Nanobody variants against a single-stranded DNA-binding protein

The nanobody covers a patch of strands and adjoining loops on the single-stranded DNA-binding protein of Mobiluncus mulieris. This surface combines hydrophobic side chains, a proline-glycine-glycine loop and several polar or charged residues. Every structure and binding outcome described here is computed rather than measured.

Target sequence: MRIITNSQLFNGETGWVLATLTPISGLKPKTRGDETVKVNDKTVYRFPAKVLARGRDGQLHEANNVTIGILNPDAQMQPGGFYEFKGTILVTPYTSERTGNRVQYSLIVDDIAEKQAK

Starting nanobody: QVQLQESGGGLVQAGDSLRLSCAASGRTYGIFTMGWFRQAPGKEREFVAGILLNLGDTHYADFVKGRFTISRDNVKNTVYLQMNSLKPEDTAVYYCAASNRFSIRPSVSEYDYWGQGTQVTVSS

Folding the sequences together gives this model.
């Protein structure tokens, strides 16, 4: 099942932010086997950003159960900044025996934007 | 290479206030966290306060109890420690530290860059 939401609602509800230790650019198409993954005739690109979520201690922790595909092939991230999702977000929760029946999330997003300091 | 330069230490009396500054220079690319540690004679270096530079989140050691405030000026690449209601037990060398980690960790091993330290002495 794929859930469709928007970045305003999703970012507000999850509080997730994105970061990277090395620059992200020159994105590679996401593949499933030998086939390129597409949504509405747009190629999905792998987006290897770290996803960070607030823990009970109020601090950011890496979320290791999330993968991101992005529809903007020119999306970029730099170290030292924090980013958030922009546009439409497609969420596909799933489980598998290989993941020990823990819920994983495959996200496909339109774009990202740099998050402003509070 | 990141260089950290502390300033603002000195000799004050109990109850006084003091503001420490830490200016970061060099290749600060990818630094997410800065903080303050302190080391009293014969003791291990301990965490005082930390800040996430771009988001502004802060974390304090329990002994601070609202007496110290960490802040930043991202234009100047500078972090401050405002120390109020100083006590003789606050006497220590105060070190600035920086990290590329996304969270504020109280462990010395989590910080890759260190300043030379600035002495704070609080007399009765």
């Amino acid at each position: 099942m794929r859930i469709i939401t928007n970045s305003q609602l999703f970012n507000g509800e999850t509080g997730w932010v994105l970061a990277t230790l090395t620059p992200i650019s020159g994105l590679k198409p996401k593949t499933r086997g030998d086939e390129t993954v597409k949504v509405n005739d747009k190629t999905v690109y792998r987006f290897p950003a770290k996803v960070l979520a607030r823990g009970r201690d109020g601090q950011l922790h890496e979320a290791n159960n999330v993968t991101i595909g992005i529809l903007n092939p020119d999306a970029q991230m730099q170290p030292g900044g924090f980013y958030e999702f922009k546009g439409t977000i497609l969420v596909t929760p799933y489980t598998s025996e290989r993941t020990g029946n823990r819920v994983q999330y495959s996200l496909i997003v339109d774009d990202i934007a740099e998050k402003q300091a509070k | 290479q990141v260089q950290l330069q502390e300033s603002g230490g000195g000799l004050v009396q109990a109850g006084d206030s003091l503001r420490l500054s830490c200016a970061a220079s060099g290749r600060t690319y990818g630094i997410f966290t800065m903080g303050w540690f302190r080391q009293a004679p014969g003791k291990e270096r301990e965490f005082v306060a930390g800040i996430l530079l771009n988001l502004g989140d802060t974390h304090y050691a329990d002994f601070v109890k609202g007496r110290f405030t960490i802040s930043r000026d991202n234009v100047k690449n500078t972090v401050y420690l405002q120390m109020n209601s100083l006590k003789p037990e606050d006497t220590a060398v105060y070190y600035c530290a920086a990290s590329n980690r996304f969270s504020i960790r109280p462990s010395v091993s989590e910080y890759d860059y260190w300043g030379q330290g600035t002495q704070v002495t609080v007399s009765s």

Residues are numbered sequentially along each chain, not by an antibody scheme. Each candidate is built on the working design, the best so far, and compared with it.

1. The first candidate has lysine in place of Asn54, in the binder's CDR2, and is predicted to bind worse. The asparagine hydrogen-bonds to the backbone of target Gly80 and rests against target Phe82. Losing that bond may matter, but the new complex is too uncertain to show what lysine does.

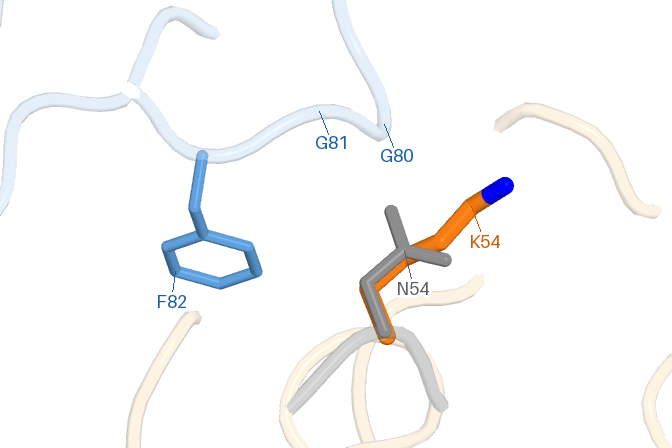
Lysine in place of Asn54 near target Gly80, Gly81 and Phe82, with the old side chain gray, the new one orange and target residues blue. These views use one predicted model apiece and draw its polar contacts as dashes; the text goes by what most predictions agree on, which may be fewer bonds.

2. CDR1 takes asparagine in place of Tyr29, serine in place of Gly30 and threonine in place of Ile31. The set is computed to be unfavorable. Tyr29 originally lies against target Pro79, while the other two only graze that loop. No reliable arrangement emerges for the candidate; removing the ring from the proline is a possible cause, though not isolated.

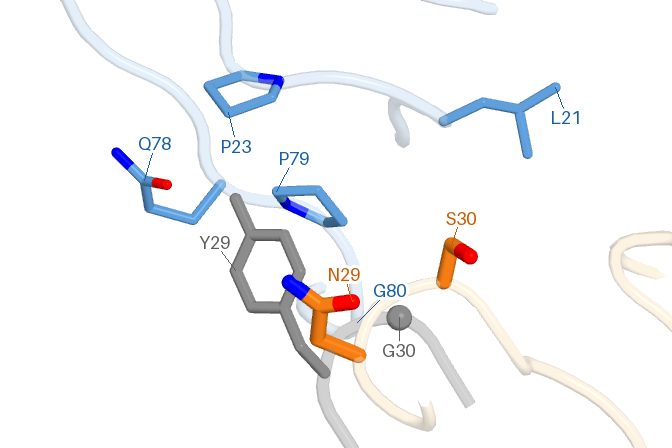
Asparagine in place of Tyr29 and serine in place of Gly30, near target Gln78, Pro79 and Gly80.

3. With asparagine in place of Phe32, methionine in place of Leu52 and glutamate in place of Leu55, the binder is far inferior by the score. Phe32 normally covers target Ala19, Pro79, Gly80 and Phe82, Leu55 meets target Phe82 and Lys115, and binder Leu52 just brushes target Leu60. The candidate cannot be placed with confidence, plausibly because two hydrophobic partners of Phe82 turn polar at once.

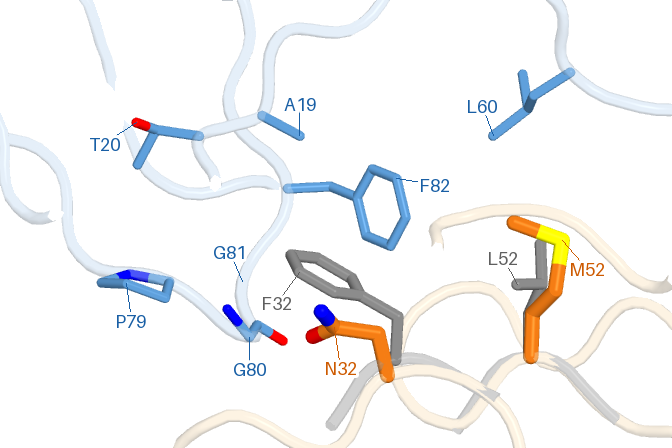
Asparagine in place of Phe32 and methionine in place of Leu52, overlaid on the earlier pose near target Ala19, Leu60 and Phe82.

4. Proline in place of Phe102, in CDR3, is predicted to improve binding greatly. The phenylalanine contacts target Ala19, Leu21, Lys50 and Leu52; proline keeps Ala19 and Leu52 and adds Phe82. Elsewhere, binder Leu52 now reaches target Phe82, and binder His59 touches and hydrogen-bonds to target Gln59. The compact, rigid ring may let CDR2 settle closer. This candidate becomes the working design.

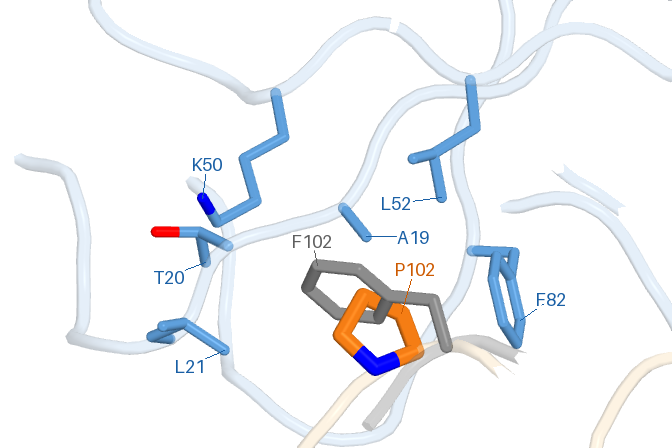
Proline in place of Phe102, with target Ala19, Leu21, Leu52 and Phe82.

5. This candidate combines tyrosine in place of Phe32, lysine in place of Asn54 and leucine in place of Ser103. It is superior by the score. Tyr32 keeps the old ring's contacts, adds target Gly81, and hydrogen-bonds to the backbone of target Thr20, Gly80 and Gly81. Lys54 gives up the bond to Gly80 and lies along target Phe82. Leu103 meets target Leu52 and Leu60, where serine has no lasting partner.

The lysine swap is unfavorable alone in the starting design, so either its surroundings now suit it or the other swaps outweigh it. Credit cannot be divided, and all three are carried forward.

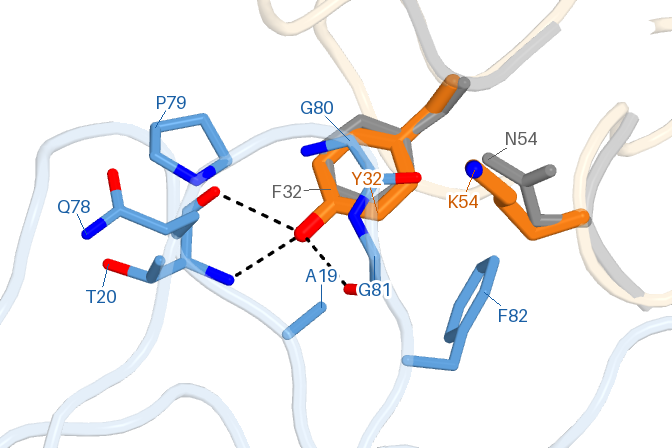
Tyrosine in place of Phe32 and lysine in place of Asn54, beside target Thr20, Gly80, Gly81 and Phe82.

6. Leucine in place of Ile31 leaves predicted binding about the same. Either side chain only skims target Gly80, which may explain the indifference. Binder Tyr29 loses its hydrogen bond to target Gln78 and its contact with Pro79 at no evident cost. The swap is not kept.

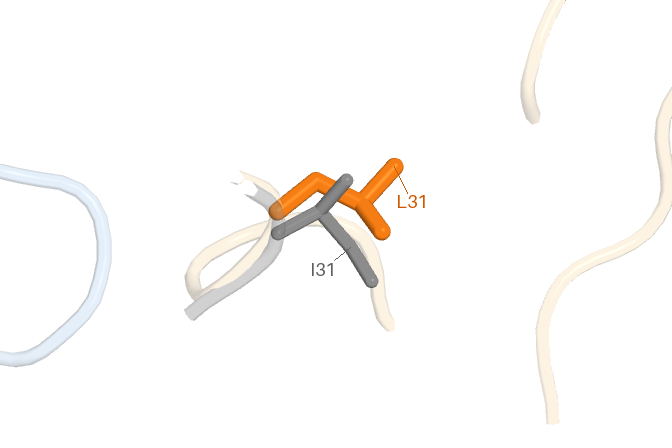
Leucine in place of Ile31, with no target residue near enough to draw.

7. The binder receives leucine in place of Ile31, isoleucine in place of Leu52 and leucine in place of Asn100, and is roughly level by the score. Ile52 preserves the hydrophobic contact with target Phe82. Positions 31 and 100 stay at the fringe, near target Gly80 and Leu21 respectively, and binder Tyr29 again lets go of its partners. The working design stands.

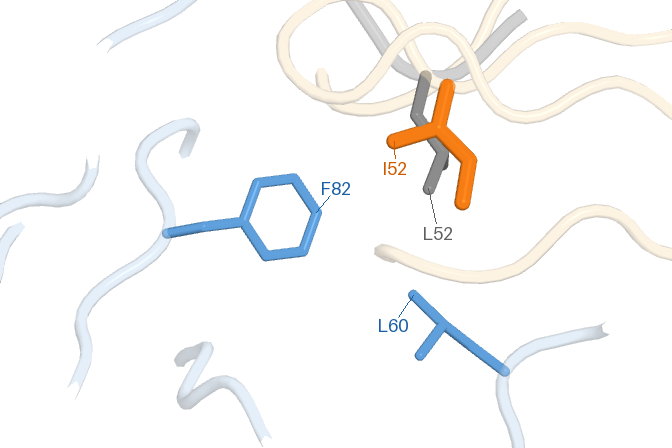
Isoleucine in place of binder Leu52, near target Leu60 and Phe82.

8. Leucine in place of Ile31 and leucine in place of Asn100 now accompany arginine in place of binder Leu52. The candidate is predicted to bind far worse, and it has no dependable bound structure. It differs from candidate 7 only at position 52, which singles out the arginine. A long, charged side chain probably fits poorly where leucine or isoleucine sits against target Phe82.

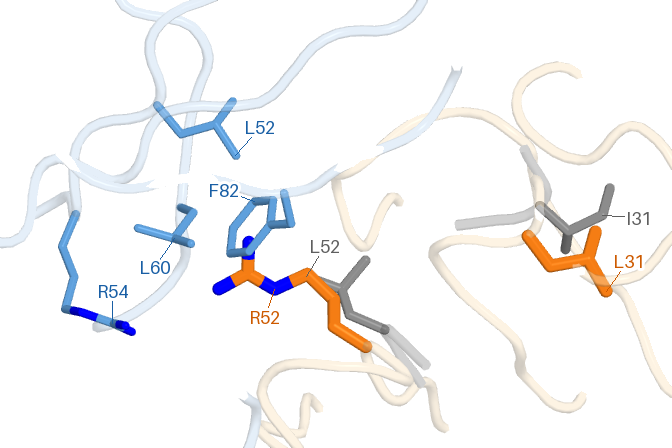
Arginine in place of binder Leu52 and leucine in place of Ile31, with target Leu52, Arg54, Leu60 and Phe82.

9. Glutamine in place of Ile31, tryptophan in place of Asp57 and alanine in place of Leu103 are together predicted to impair binding. Position 31 remains marginal. Trp57 leans on target Arg54 and Leu60 but cannot form aspartate's salt bridge to that arginine. Ala103 keeps target Leu60 and loses target Leu52. Either loss could outweigh the gains, which include a contact between binder Leu52 and target Leu60.

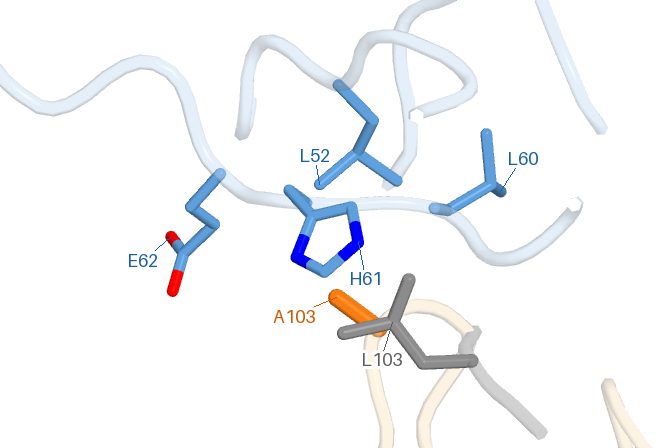
Alanine in place of Leu103, near target Leu52 and Leu60.

10. The swaps are valine in place of Gly30, threonine in place of Ile31 and arginine in place of Leu55. They are computed to be highly unfavorable, and the binder's position is unresolved. The two CDR1 residues contribute little contact beforehand, so suspicion falls on position 55, where a positive charge replaces a leucine lying against target Phe82 and the likewise positive Lys115.

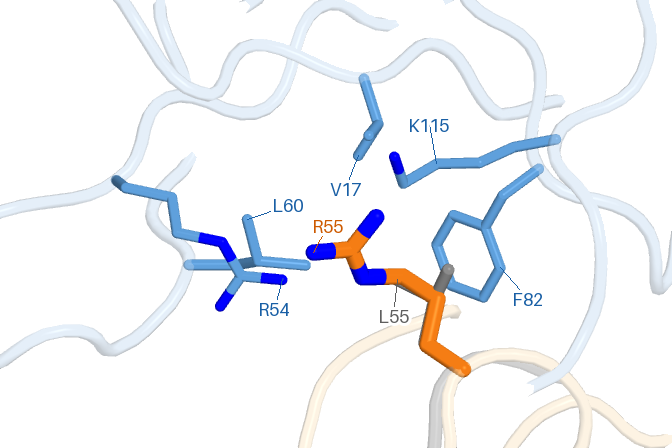
Arginine in place of Leu55, overlaid on the earlier pose near target Arg54, Phe82 and Lys115.

11. Alanine in place of Gly30, glycine in place of Leu55 and aspartate in place of Gly56 give a candidate that is far inferior by the score. Its contacts cannot be read reliably. Glycine has no side chain to offer target Phe82 and Lys115, a likely cost. Binder Gly56 has no stable contact to lose, but replacing it could distort CDR2.

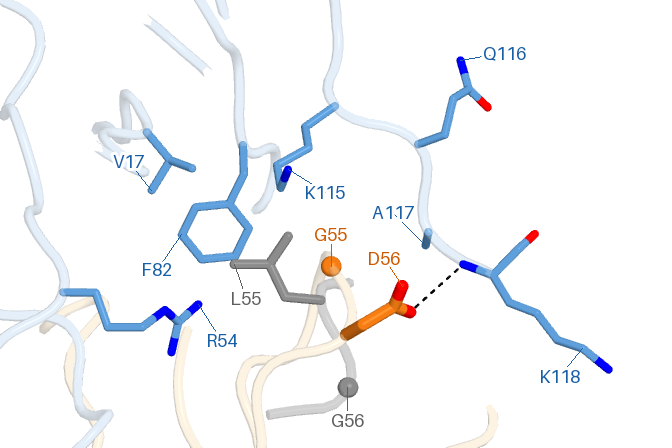
Glycine in place of Leu55 and aspartate in place of Gly56, near target Val17, Phe82 and Lys115.

12. The candidate carries leucine in place of Tyr32, glycine in place of Asp57 and phenylalanine in place of Leu103. It is predicted to bind much worse, with no trustworthy model of the complex. Leucine lacks tyrosine's hydroxyl for bonding to the target backbone, and glycine cannot pair with target Arg54. These losses may add up, while the ring's effect beside target Leu52 and Leu60 cannot be separated.

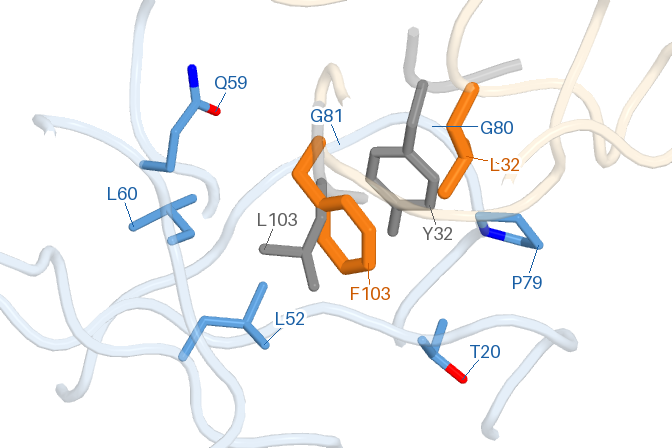
Leucine in place of Tyr32 and phenylalanine in place of Leu103, with target Thr20, Leu52, Leu60 and Gly80.

13. Lysine in place of Arg101 is computed to be about neutral. Both CDR3 side chains are positive and make only glancing contact with target Leu21, so the interface changes little. The working design keeps its arginine.

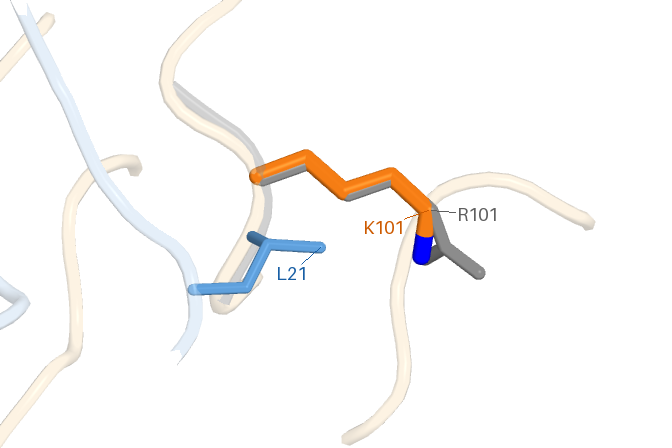
Lysine in place of Arg101, beside target Leu21.

14. Alanine in place of Leu55, tyrosine in place of Asp57 and glutamate in place of Leu103 are predicted to impair binding severely. No clear binding mode remains, so the explanation is inferred from the old contacts. Alanine offers less surface to target Phe82 and Lys115, tyrosine forfeits the salt bridge to target Arg54, and glutamate would bring charge to target Leu52 and Leu60.

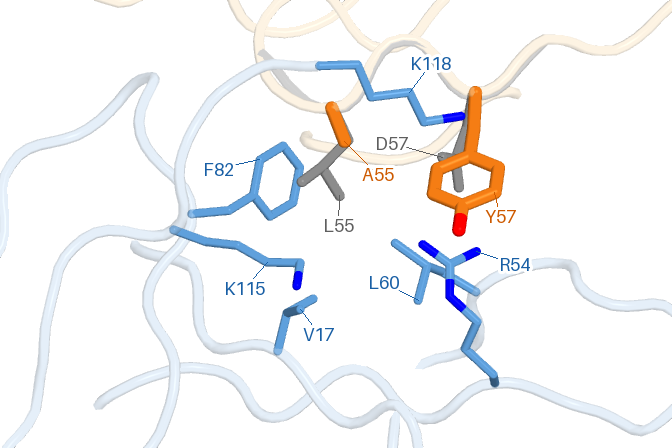
Alanine in place of Leu55 and tyrosine in place of Asp57, overlaid on the earlier pose near target Arg54, Phe82 and Lys115.

15. With tyrosine in place of Gly30, methionine in place of Arg101 and phenylalanine in place of Leu103, the candidate is inferior by the score. Tyr30 and Met101 turn light touches into fuller contact with target Pro79 and Leu21 respectively, and Phe103 retains target Leu52 and Leu60. Binder Tyr29 loses target Gln78 and Pro79, but candidates 6 and 7 tolerate that, so the contacts do not explain the decline.

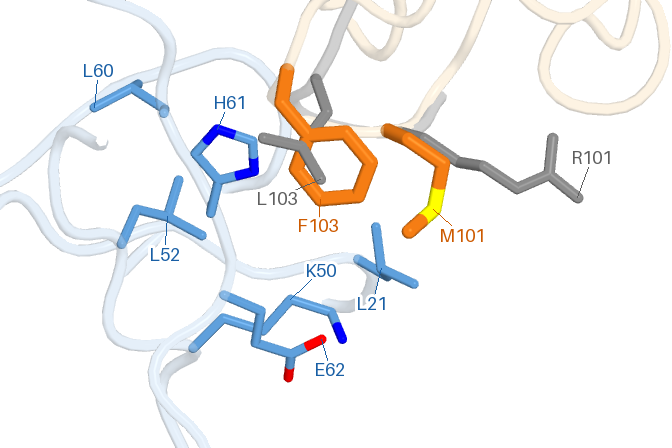
Phenylalanine in place of Leu103 and methionine in place of Arg101, with target Leu21, Leu52 and Leu60.

16. Isoleucine in place of Lys54 is computed to be strongly unfavorable. It keeps lysine's contact with target Phe82 and adds target Ala117, so lost contacts are no explanation. Its branching near the backbone, absent from both asparagine and lysine, might strain CDR2.

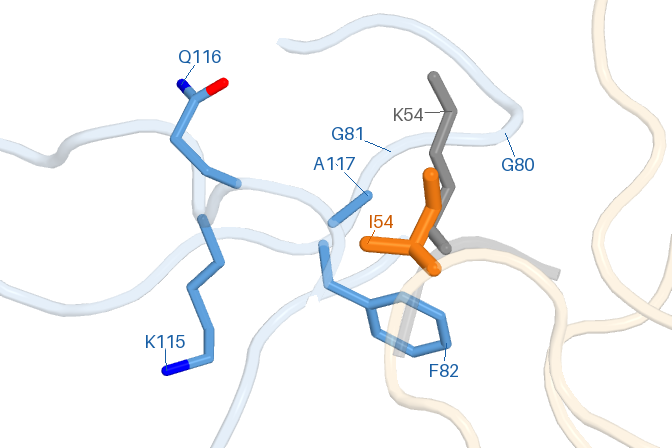
Isoleucine in place of Lys54, near target Gly80, Phe82 and Ala117.

The best design overall is candidate 5, predicted to bind far better than the starting nanobody. It carries Pro102 from candidate 4, together with Tyr32, Lys54 and Leu103.

Final sequence: QVQLQESGGGLVQAGDSLRLSCAASGRTYGIYTMGWFRQAPGKEREFVAGILLKLGDTHYADFVKGRFTISRDNVKNTVYLQMNSLKPEDTAVYYCAASNRPLIRPSVSEYDYWGQGTQVTVSS

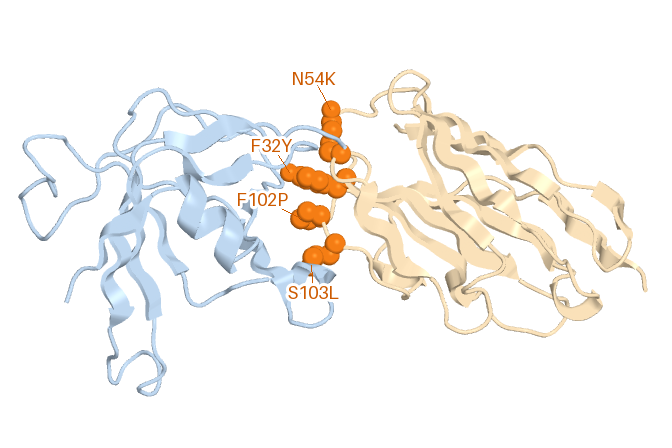
The whole final complex, with the target pale blue, the binder pale orange and side chains that differ from the start as orange spheres.

The predictions favor a binder that surrounds target Phe82 with nonpolar surface: leucine or isoleucine at binder position 52, leucine at 55 and proline at 102, the clearest single gain. They favor tyrosine at 32, which both covers the target's glycine loop and bonds to its backbone, and leucine at 103 against target Leu52 and Leu60, although these arrive together with Lys54. Binder Asp57 and His59 supply polar partners for target Arg54 and Gln59. Binder positions 31, 100 and 101 are peripheral and tolerate some change without benefit. The predictions argue most directly against arginine at 52 and isoleucine at 54. Combined swaps also suggest avoiding small or charged residues at 55 and 103, and keeping both the aromatic ring at 32 and the negative charge at 57.